# Reshaping a minibinder against a glyoxalase-like protein

Our target was a glyoxalase-like domain-containing protein from Actinomycetes.

Target sequence: MANHWGGVTIDCIDVERVAAFWSVLLDRQRGPSQPGWVYLGQRGDPQPRLVFQPVKEPKHGKARLHLDVVVDDIAQVVALGGRFTGERHDYDEGVVVVMADPEEHEFCLAQYY

Starting binder sequence: LSLRQIKGNVKIMKNFIAVMSKVPGLSKKAKEMLKELEKMVDEFLEDVDEGKLSEEEIWERYDEINDFMEALLREMGKEELIGLFVLRRQ

Co-folded model of the target and the binder:
Amino acid sequence: MANHWGGVTIDCIDVERVAAFWSVLLDRQRGPSQPGWVYLGQRGDPQPRLVFQPVKEPKHGKARLHLDVVVDDIAQVVALGGRFTGERHDYDEGVVVVMADPEEHEFCLAQYY
Amino acid sequence: LSLRQIKGNVKIMKNFIAVMSKVPGLSKKAKEMLKELEKMVDEFLEDVDEGKLSEEEIWERYDEINDFMEALLREMGKEELIGLFVLRRQ
Repeated sequence: MANHWGGVTIDCIDVERVAAFWSVLLDRQRGPSQPGWVYLGQRGDPQPRLVFQPVKEPKHGKARLHLDVVVDDIAQVVALGGRFTGERHDYDEGVVVVMADPEEHEFCLAQYY
Repeated sequence: LSLRQIKGNVKIMKNFIAVMSKVPGLSKKAKEMLKELEKMVDEFLEDVDEGKLSEEEIWERYDEINDFMEALLREMGKEELIGLFVLRRQ
């Protein structure tokens, strides 16, 4: 059995705006995509693709899944325009903060000391 | 909080100061506060690394840094970030 994790799809009202945030955060470039969508990365990359799918319905409520993003510098991500949700967890080896992207998709930032 | 956590949080503040020092349009007061906080942070980290501070002195300096950081965030209209950067003892 050779199943593998191919990517994560994020539903967006404004695909370009949300994808731009994640492209800068992850330093990942656009790959081949269908019209109106944005893909970060491509088939065969070492990390799964991030896919931004246009939808008409806005997000309601808290996400049931979070991406975990390990970063060198939480301060740079805050400067990119992510919103801090107020949730912070401190560990001896580092810190995790819960952020929201431009369309309020929650994700975790982790910085290790 | 352990010393490792205190140092880690202060280094995150230092990085934020560096990022915000490049932002155009900050008030003169905010720019002055950034410079002063940078000095406080740098001196704290140096003093800790040199082993010059008792545990109580570390907490006193960290409390001063936290107070200054909170005031800076309020000056910049970024009160929502206080909980991200300012971590106080129980």

Every structure here was computed, and every verdict on binding came from a prediction about the interface, with nothing measured.

## The helices facing target Asp73 and Phe84

Step 1, N15H+F16L+L84Q, was strongly disfavored by the calculation against the starting design, which served as our reference. On binder helix 1, Asn15 had hydrogen-bonded to target Asp73, and Phe16 had rested on target Ala75. On helix 4, Leu84 had leaned against target Phe84 and made a backbone hydrogen bond to target Arg88. Afterwards the binder could not be placed reliably, so we could not tell which replacement mattered.

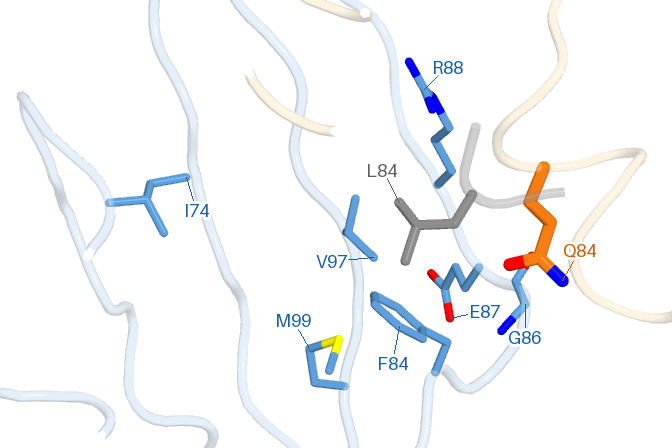
L84Q is shown with the old side chain in gray, the new one in orange, and target residues including Ile74, Phe84 and Arg88 in blue. These views use one predicted model apiece and draw its polar contacts as dashes; the text counts only contacts that most of the models share.

Step 2, N15Y+G83E+L87N, gave a large predicted loss. Besides changing the partner of target Asp73, it put an acid at binder position 83, where glycine had grazed target Phe84 and Arg88, and removed a loop leucine that had lain against target Asp90. No trustworthy arrangement of the complex emerged, leaving the cause open.

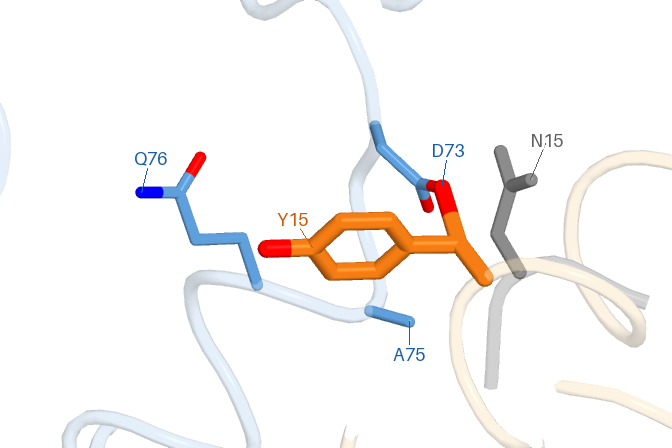
N15Y is shown beside target Asp73, Ala75 and Gln76.

## Helix 1 and the binder's tail loop

Step 3, G8M, was predicted to be harmless but no help, and the reference stayed. This helix 1 glycine had only brushed target Tyr113, whereas methionine reached across both Tyr113 and Gln111. Binder Arg4 also met Tyr113 but lost its salt bridge to target Asp92, and binder Gln5 stopped packing against target Tyr91 and Asp92. The gains and losses may have cancelled.

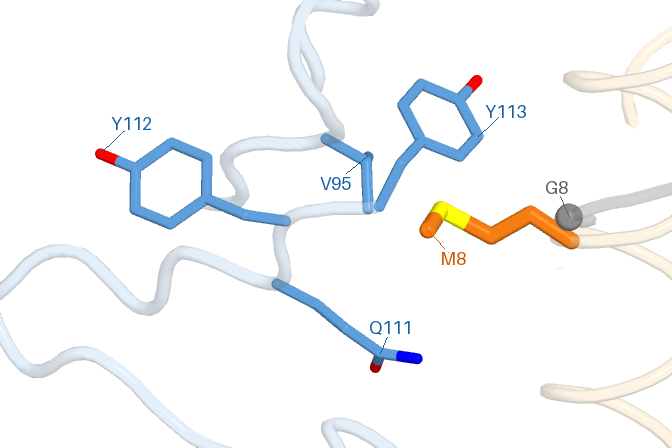
G8M appears with target Val95, Gln111, Tyr112 and Tyr113.

In step 4, L87R left predicted affinity about level and was not kept. The new arginine in the tail loop formed a salt bridge with target Asp90, but it also lay against the positively charged target Arg88. Binder Arg4 again traded its Asp92 salt bridge for contact with Tyr113. You can see the difficulty: with an acid and a base side by side on the target, attraction to one was probably offset by repulsion from the other.

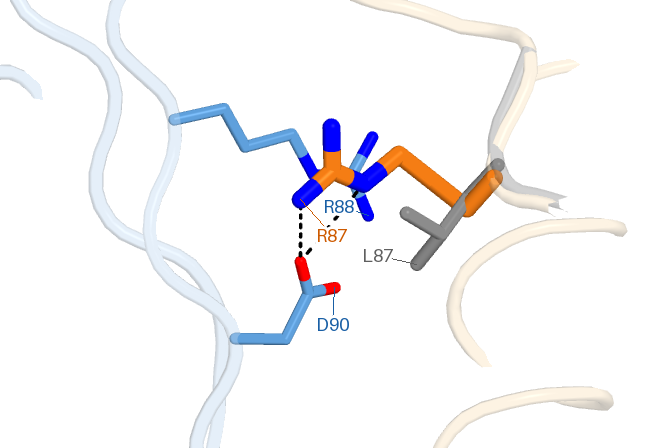
L87R is shown with target Arg88 and Asp90.

Step 5, M13Q, was predicted to be helpful and became the reference. Neither methionine nor glutamine at this helix 1 position kept any lasting contact with the target. Elsewhere, binder Arg4 settled against target Tyr113, and binder Phe85 against target Ala75. The effect was presumably indirect, perhaps through how the helices sat together, since the residue's own contacts did not explain it.

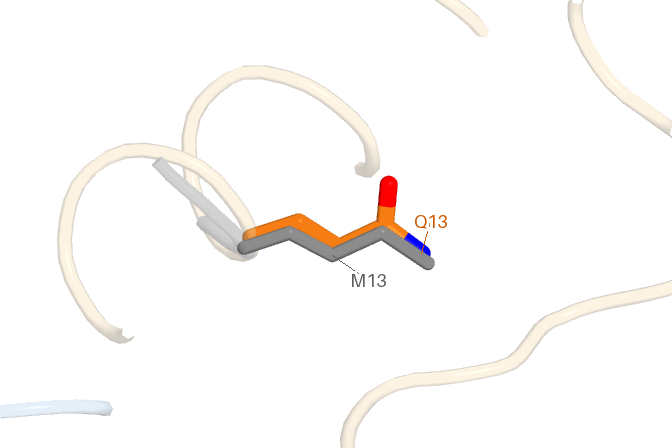
M13Q is shown with no target residue near enough to draw.

## Around target Tyr91, Asp92 and Phe84

Step 6, R4Y+Q5Y+L84W, was expected to give a far weaker binder than this new reference. It removed binder Arg4, whose charge complemented the target's acidic Asp92 and Glu93, and binder Gln5, which hydrogen-bonded to the backbone of target Tyr91. It also greatly enlarged binder position 84. The model found no dependable fit, and any of these aromatic rings could have contributed.

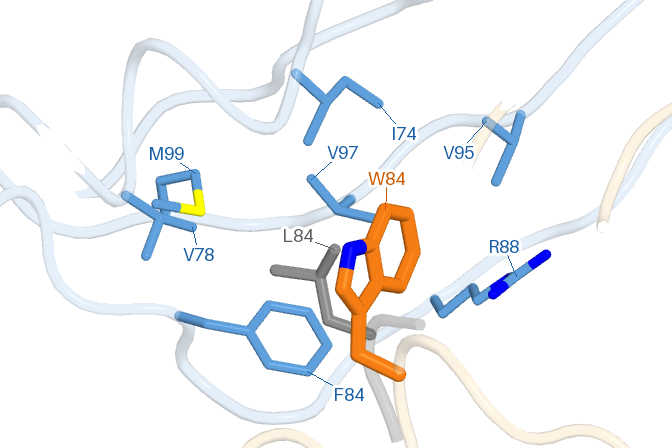
L84W appears among target residues including Ile74, Val78, Phe84 and Val97.

With step 7, S2V+Q5N+N15R, predicted affinity decreased sharply. Valine could not make the hydrogen bond that Ser2, in the binder's opening loop, had offered target Asp92, and binder Arg4 left target Tyr113. Yet binder Asn5 hydrogen-bonded to Tyr113 and the Tyr91 backbone, Arg15 formed a salt bridge with target Asp73, and Leu84 gained packing. These reasonable-looking contacts did not account for so large a drop.

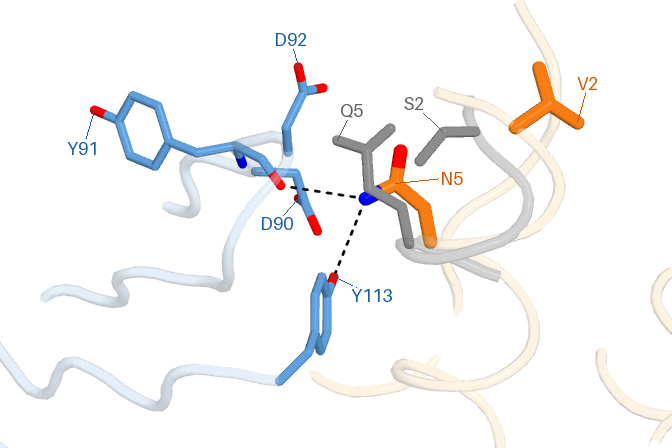
Q5N and S2V are shown with target Asp90, Tyr91, Asp92 and Tyr113.

Step 8, L84Y alone, was predicted to be very harmful. The tyrosine kept leucine's contacts, reached target Ile74 and Val97, and hydrogen-bonded to target Gln111. But look along the interface: binder Ser2 lost its hydrogen bond to target Asp92, and Arg4 lost its salt bridge there, though it gained a bond to the backbone. One reading is that fitting a ring into this largely hydrophobic patch disturbed how the rest of the binder sat.

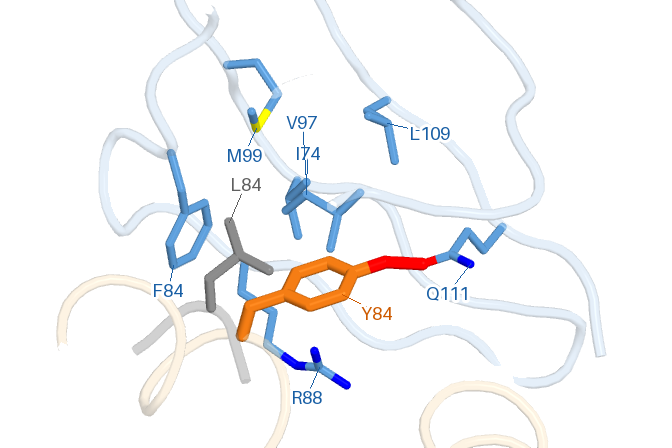
L84Y is shown among target residues including Ile74, Phe84, Val97 and Gln111.

Step 9, Q5R, was a predicted loss. Arginine kept the hydrogen bond to the target's Tyr91 backbone and added a salt bridge to Asp92. Meanwhile, binder Arg4 lost its own bridge to that aspartate, and binder Ser2 lost its hydrogen bond. The added charge seemed to compete for a partner that was already engaged.

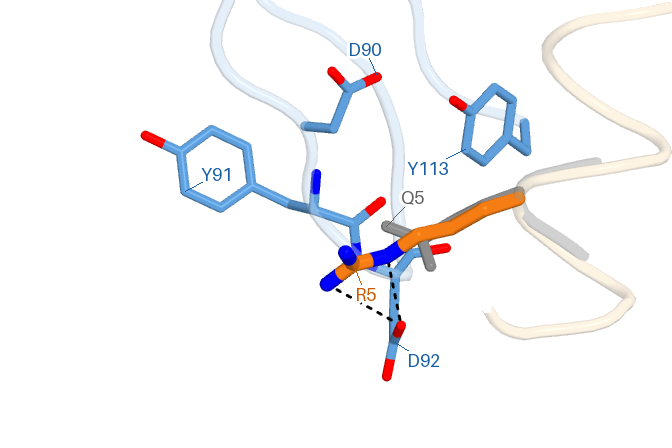
Q5R appears beside target Asp90, Tyr91, Asp92 and Tyr113.

Step 10, G8Q+N9T+F85V, was disfavored by the calculation. Binder Gln8 lay against target Tyr113, and Thr9 preserved asparagine's hydrogen bond to target Arg88. The smaller Val85, on helix 4, no longer reached target Ala75. Binder Ser2 and Arg4 also let go of target Asp92, a plausible cost that we could not assign to any one replacement.

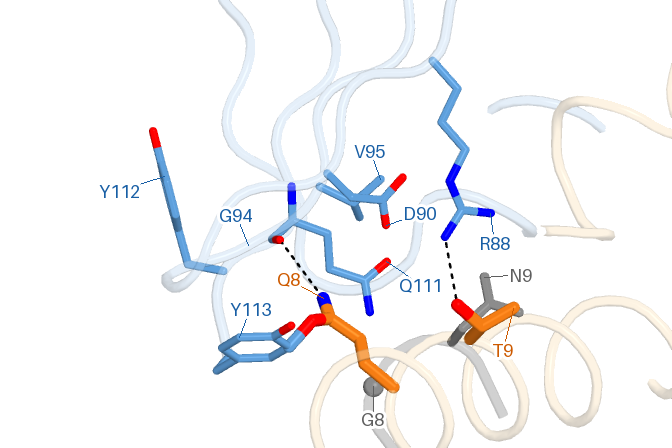
N9T and G8Q are shown with target residues including Arg88, Gln111 and Tyr113.

Step 11, Q5Y+G8H+L84Y, brought a steep decrease in predicted affinity. Rings replaced the glutamine beside target Tyr91, the glycine near target Tyr113 and the leucine on target Phe84, and the binder's position became uncertain. L84Y had done badly alone and might have been enough, though the other replacements were not cleared.

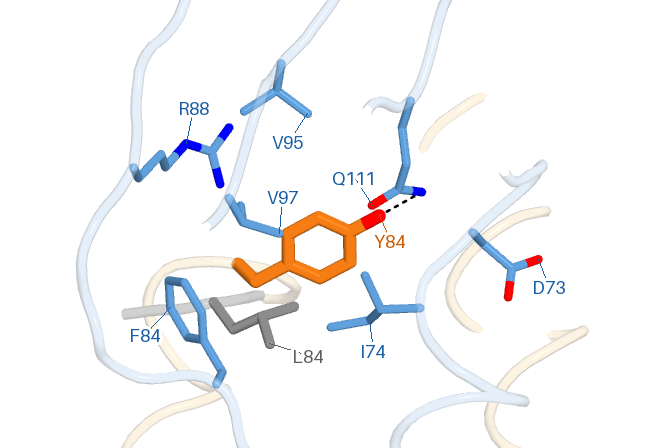
L84Y appears with target residues including Ile74, Phe84, Arg88 and Val97.

## The surface around target Ile74 and Gln111

Step 12, I12W+V19W+L84F, was heavily disfavored by the calculation. On helix 1, Ile12 had rested on target Gln111, while Trp12 hydrogen-bonded to it and spread over Ile74, Arg88, Val95 and Tyr113. Binder Trp19 exchanged valine's contact with target Ala75 for a hydrogen bond to Asp73, and binder Phe84 reached further across the hydrophobic patch. However, binder Arg4 lost its packing against the acidic loop, suggesting that bulk in one place compromised the fit in another.

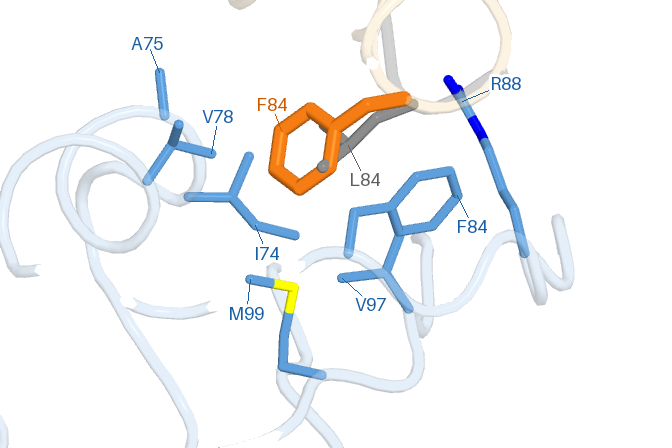
L84F is shown among target residues including Ile74, Val78, Phe84, Val97 and Met99.

Step 13, R4P+F16S+L84H, was expected to bind much more weakly. Binder Pro4, uncharged and poorly suited to most helix positions, kept none of arginine's contacts. Binder Ser16 and His84 found hydrogen bonds to target Asp73 and Gln111, respectively, but the whole binder moved, and its Ser2 and Gln5 lost contacts around target Asp92. The new polar bonds apparently could not make up for what was removed.

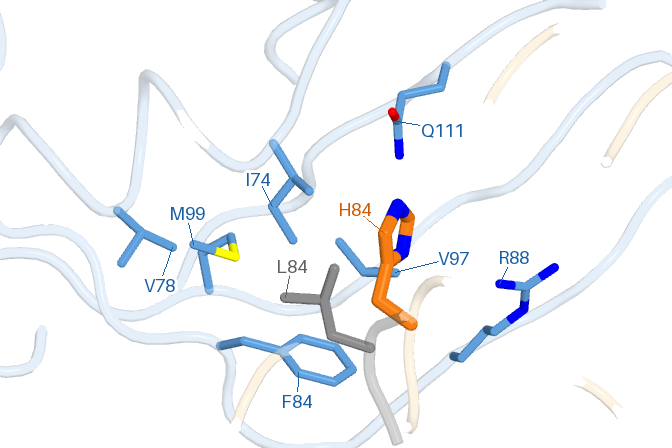
L84H appears with target residues including Ile74, Phe84, Arg88 and Gln111.

Step 14, N15Q+K78M+F85Y, produced a predicted gain and became the reference, with M13Q retained. Binder Gln15, one methylene longer than asparagine, still lay against target Asp73 but now hydrogen-bonded to target Gln111 and the Asp72 backbone. Binder Met78, in a loop, had no persistent target partner, Tyr85 only skimmed the surface, and Leu84 gained contact with target Ile74. Glutamine's reach was an attractive explanation, although no variant isolated it.

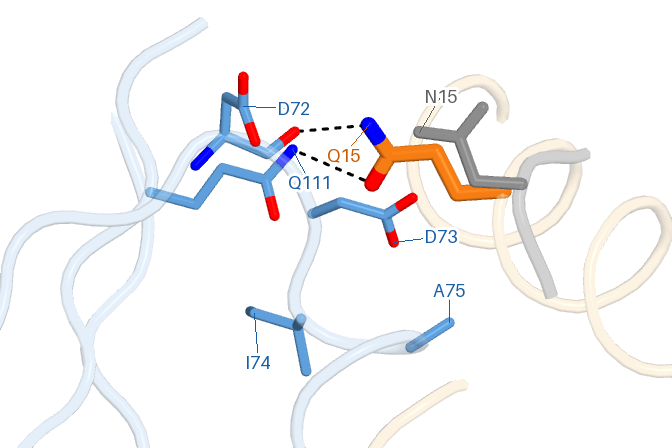
N15Q is shown with target residues including Asp72, Asp73 and Gln111.

In step 15, L84F caused a large predicted loss against the updated reference. The ring added packing with target Arg88 and Val97, but the binder slid into a different position. Its Gln5 and Gln15 lost their hydrogen bonds to the target backbone at Tyr91 and Asp72. Phenylalanine has no hydroxyl, so this pointed to ring size or shape as a problem in itself.

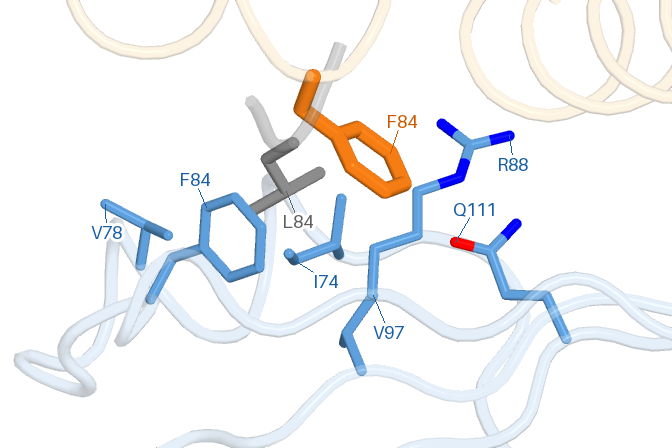
L84F appears beside target residues including Ile74, Phe84, Arg88 and Val97.

Step 16, L84Y on that same reference, was predicted to be severely harmful. Tyrosine again reached target Val97 and hydrogen-bonded to Gln111. Despite some new packing along helix 1, binder Ile12 came off Gln111, and Gln5 lost its hold on target Tyr113 and the Tyr91 backbone. As in step 8, richer local contact seemed to come at the expense of contacts further away.

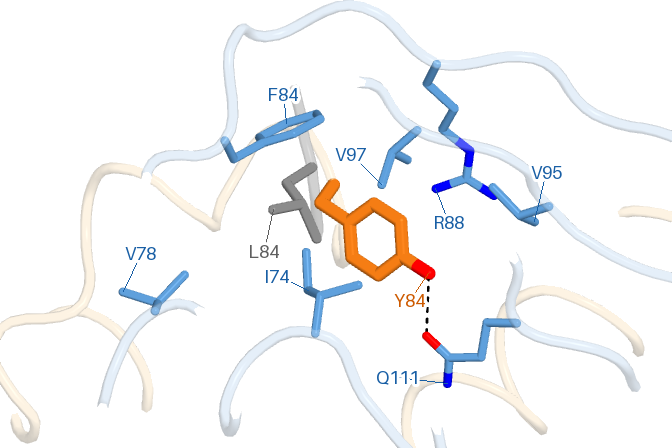
L84Y is shown with target residues including Ile74, Phe84, Val97 and Gln111.

## Helix 4 and the tail beside target Arg88

Step 17, Y85I, made little difference to predicted affinity, so the reference stood. Tyrosine had lightly touched target Ile74, Ala75, Val78 and Arg88, while isoleucine brushed only Arg88. Binder Phe16 gained packing with target Ala75, and Leu84 with target Val97. The ring at position 85 therefore looked dispensable.

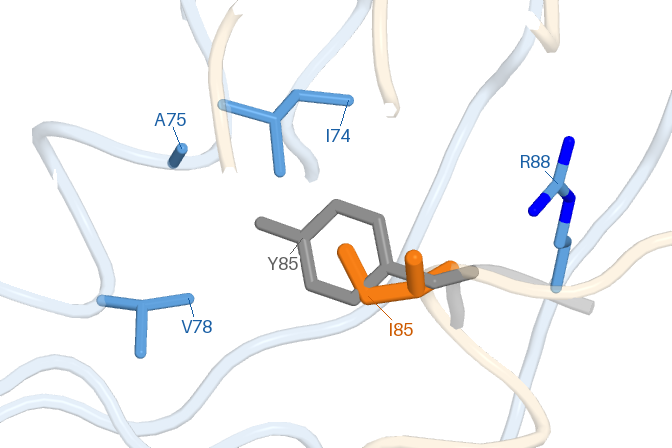
Y85I appears with target Ile74, Ala75, Val78 and Arg88.

Step 18, Y85M, was predicted to be harmless and was not carried forward. Methionine also just grazed target Arg88, the same neighboring packing appeared, and binder Asn9 added a hydrogen bond to target Tyr113. Aromatic, branched and flexible side chains had now fared alike here, probably because this position sat at the margin of the interface.

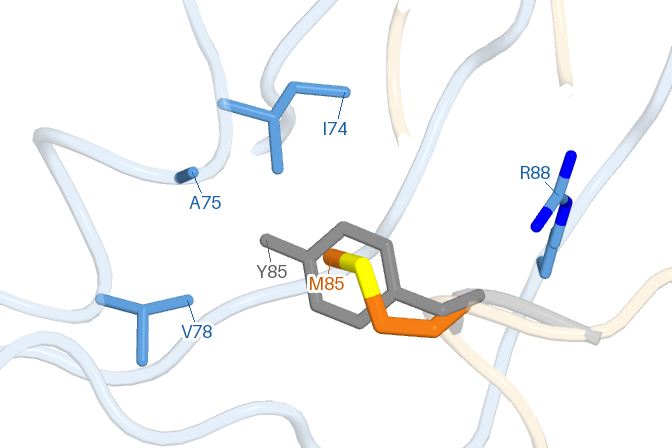
Y85M is shown with target Ile74, Ala75, Val78 and Arg88.

Step 19, K11R+E80D+L87I, was favored by the calculation and became the reference. All three replacements were conservative. Arg11 on helix 1, like the lysine before it, held no stable target contact, and Asp80 on helix 4 still only skirted target Phe84. Binder Ile87 stayed against target Arg88 but left Asp90. Elsewhere, binder Asn9 bonded to target Tyr113 and Phe16 settled on target Ala75. Both had also appeared in step 18 without benefit, so the contacts did not fully explain the gain.

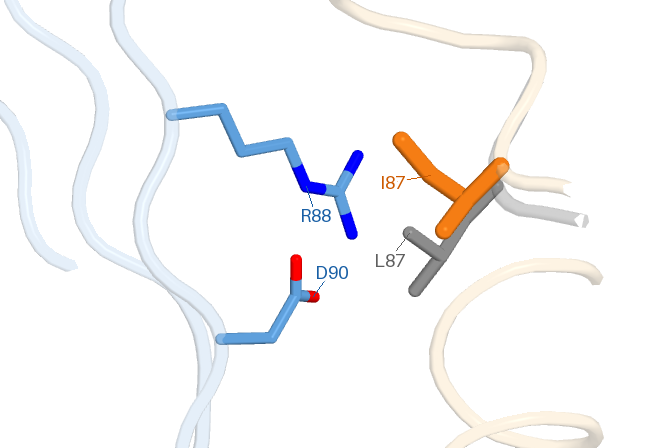
L87I appears beside target Arg88 and Asp90.

## The whole interface

The best design came from step 19 and carried K11R+M13Q+N15Q+K78M+E80D+F85Y+L87I. It was expected to be a far stronger binder than the starting design, and its interface was modelled with confidence.

Final binder sequence: LSLRQIKGNVRIQKQFIAVMSKVPGLSKKAKEMLKELEKMVDEFLEDVDEGKLSEEEIWERYDEINDFMEALLREMGMEDLIGLYVIRRQ

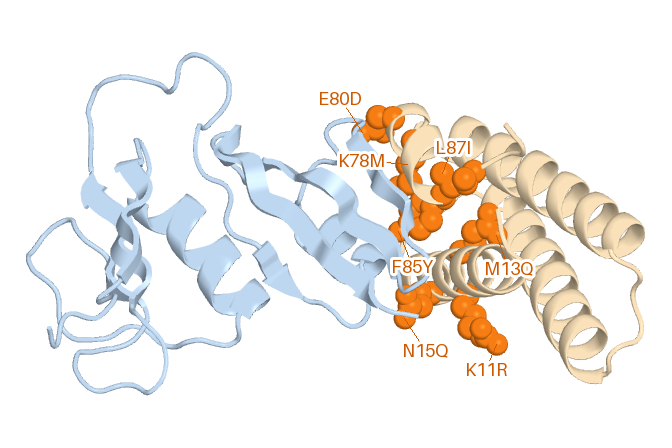
The final complex is shown with the target in pale blue, the binder in pale orange, and side chains that differ from the start as orange spheres.

So what did the predictions favor against this target? Along binder helix 1, they favored arginine at position 4 beside target Asp92, followed by neutral amides able to hydrogen-bond. Binder Gln5 reached the target's Tyr91 backbone, Asn9 reached target Arg88 and Tyr113, and Gln15 reached target Gln111 and the Asp72 backbone.

Hydrophobic side chains supplied the packing, with binder Ile12 on target Gln111, Phe16 and Val19 around target Ala75, Leu81 on target Val78, and Ile87 on target Arg88. Many of these were never varied alone, so their individual roles remained inferences. The clearest preference was for compact, aliphatic leucine at binder position 84, against target Ile74 and Phe84. Every design with an aromatic or polar residue there was strongly disfavored, including those with phenylalanine or tyrosine as the only change. Neighboring position 85 accepted tyrosine, isoleucine or methionine.

The predictions argued against a ring at position 84 and a second arginine at position 5, and they gave no reward for a positive charge at position 87. Above all, they tended to disfavor extra local contact that loosened helix 1 from target Tyr91 and Asp92.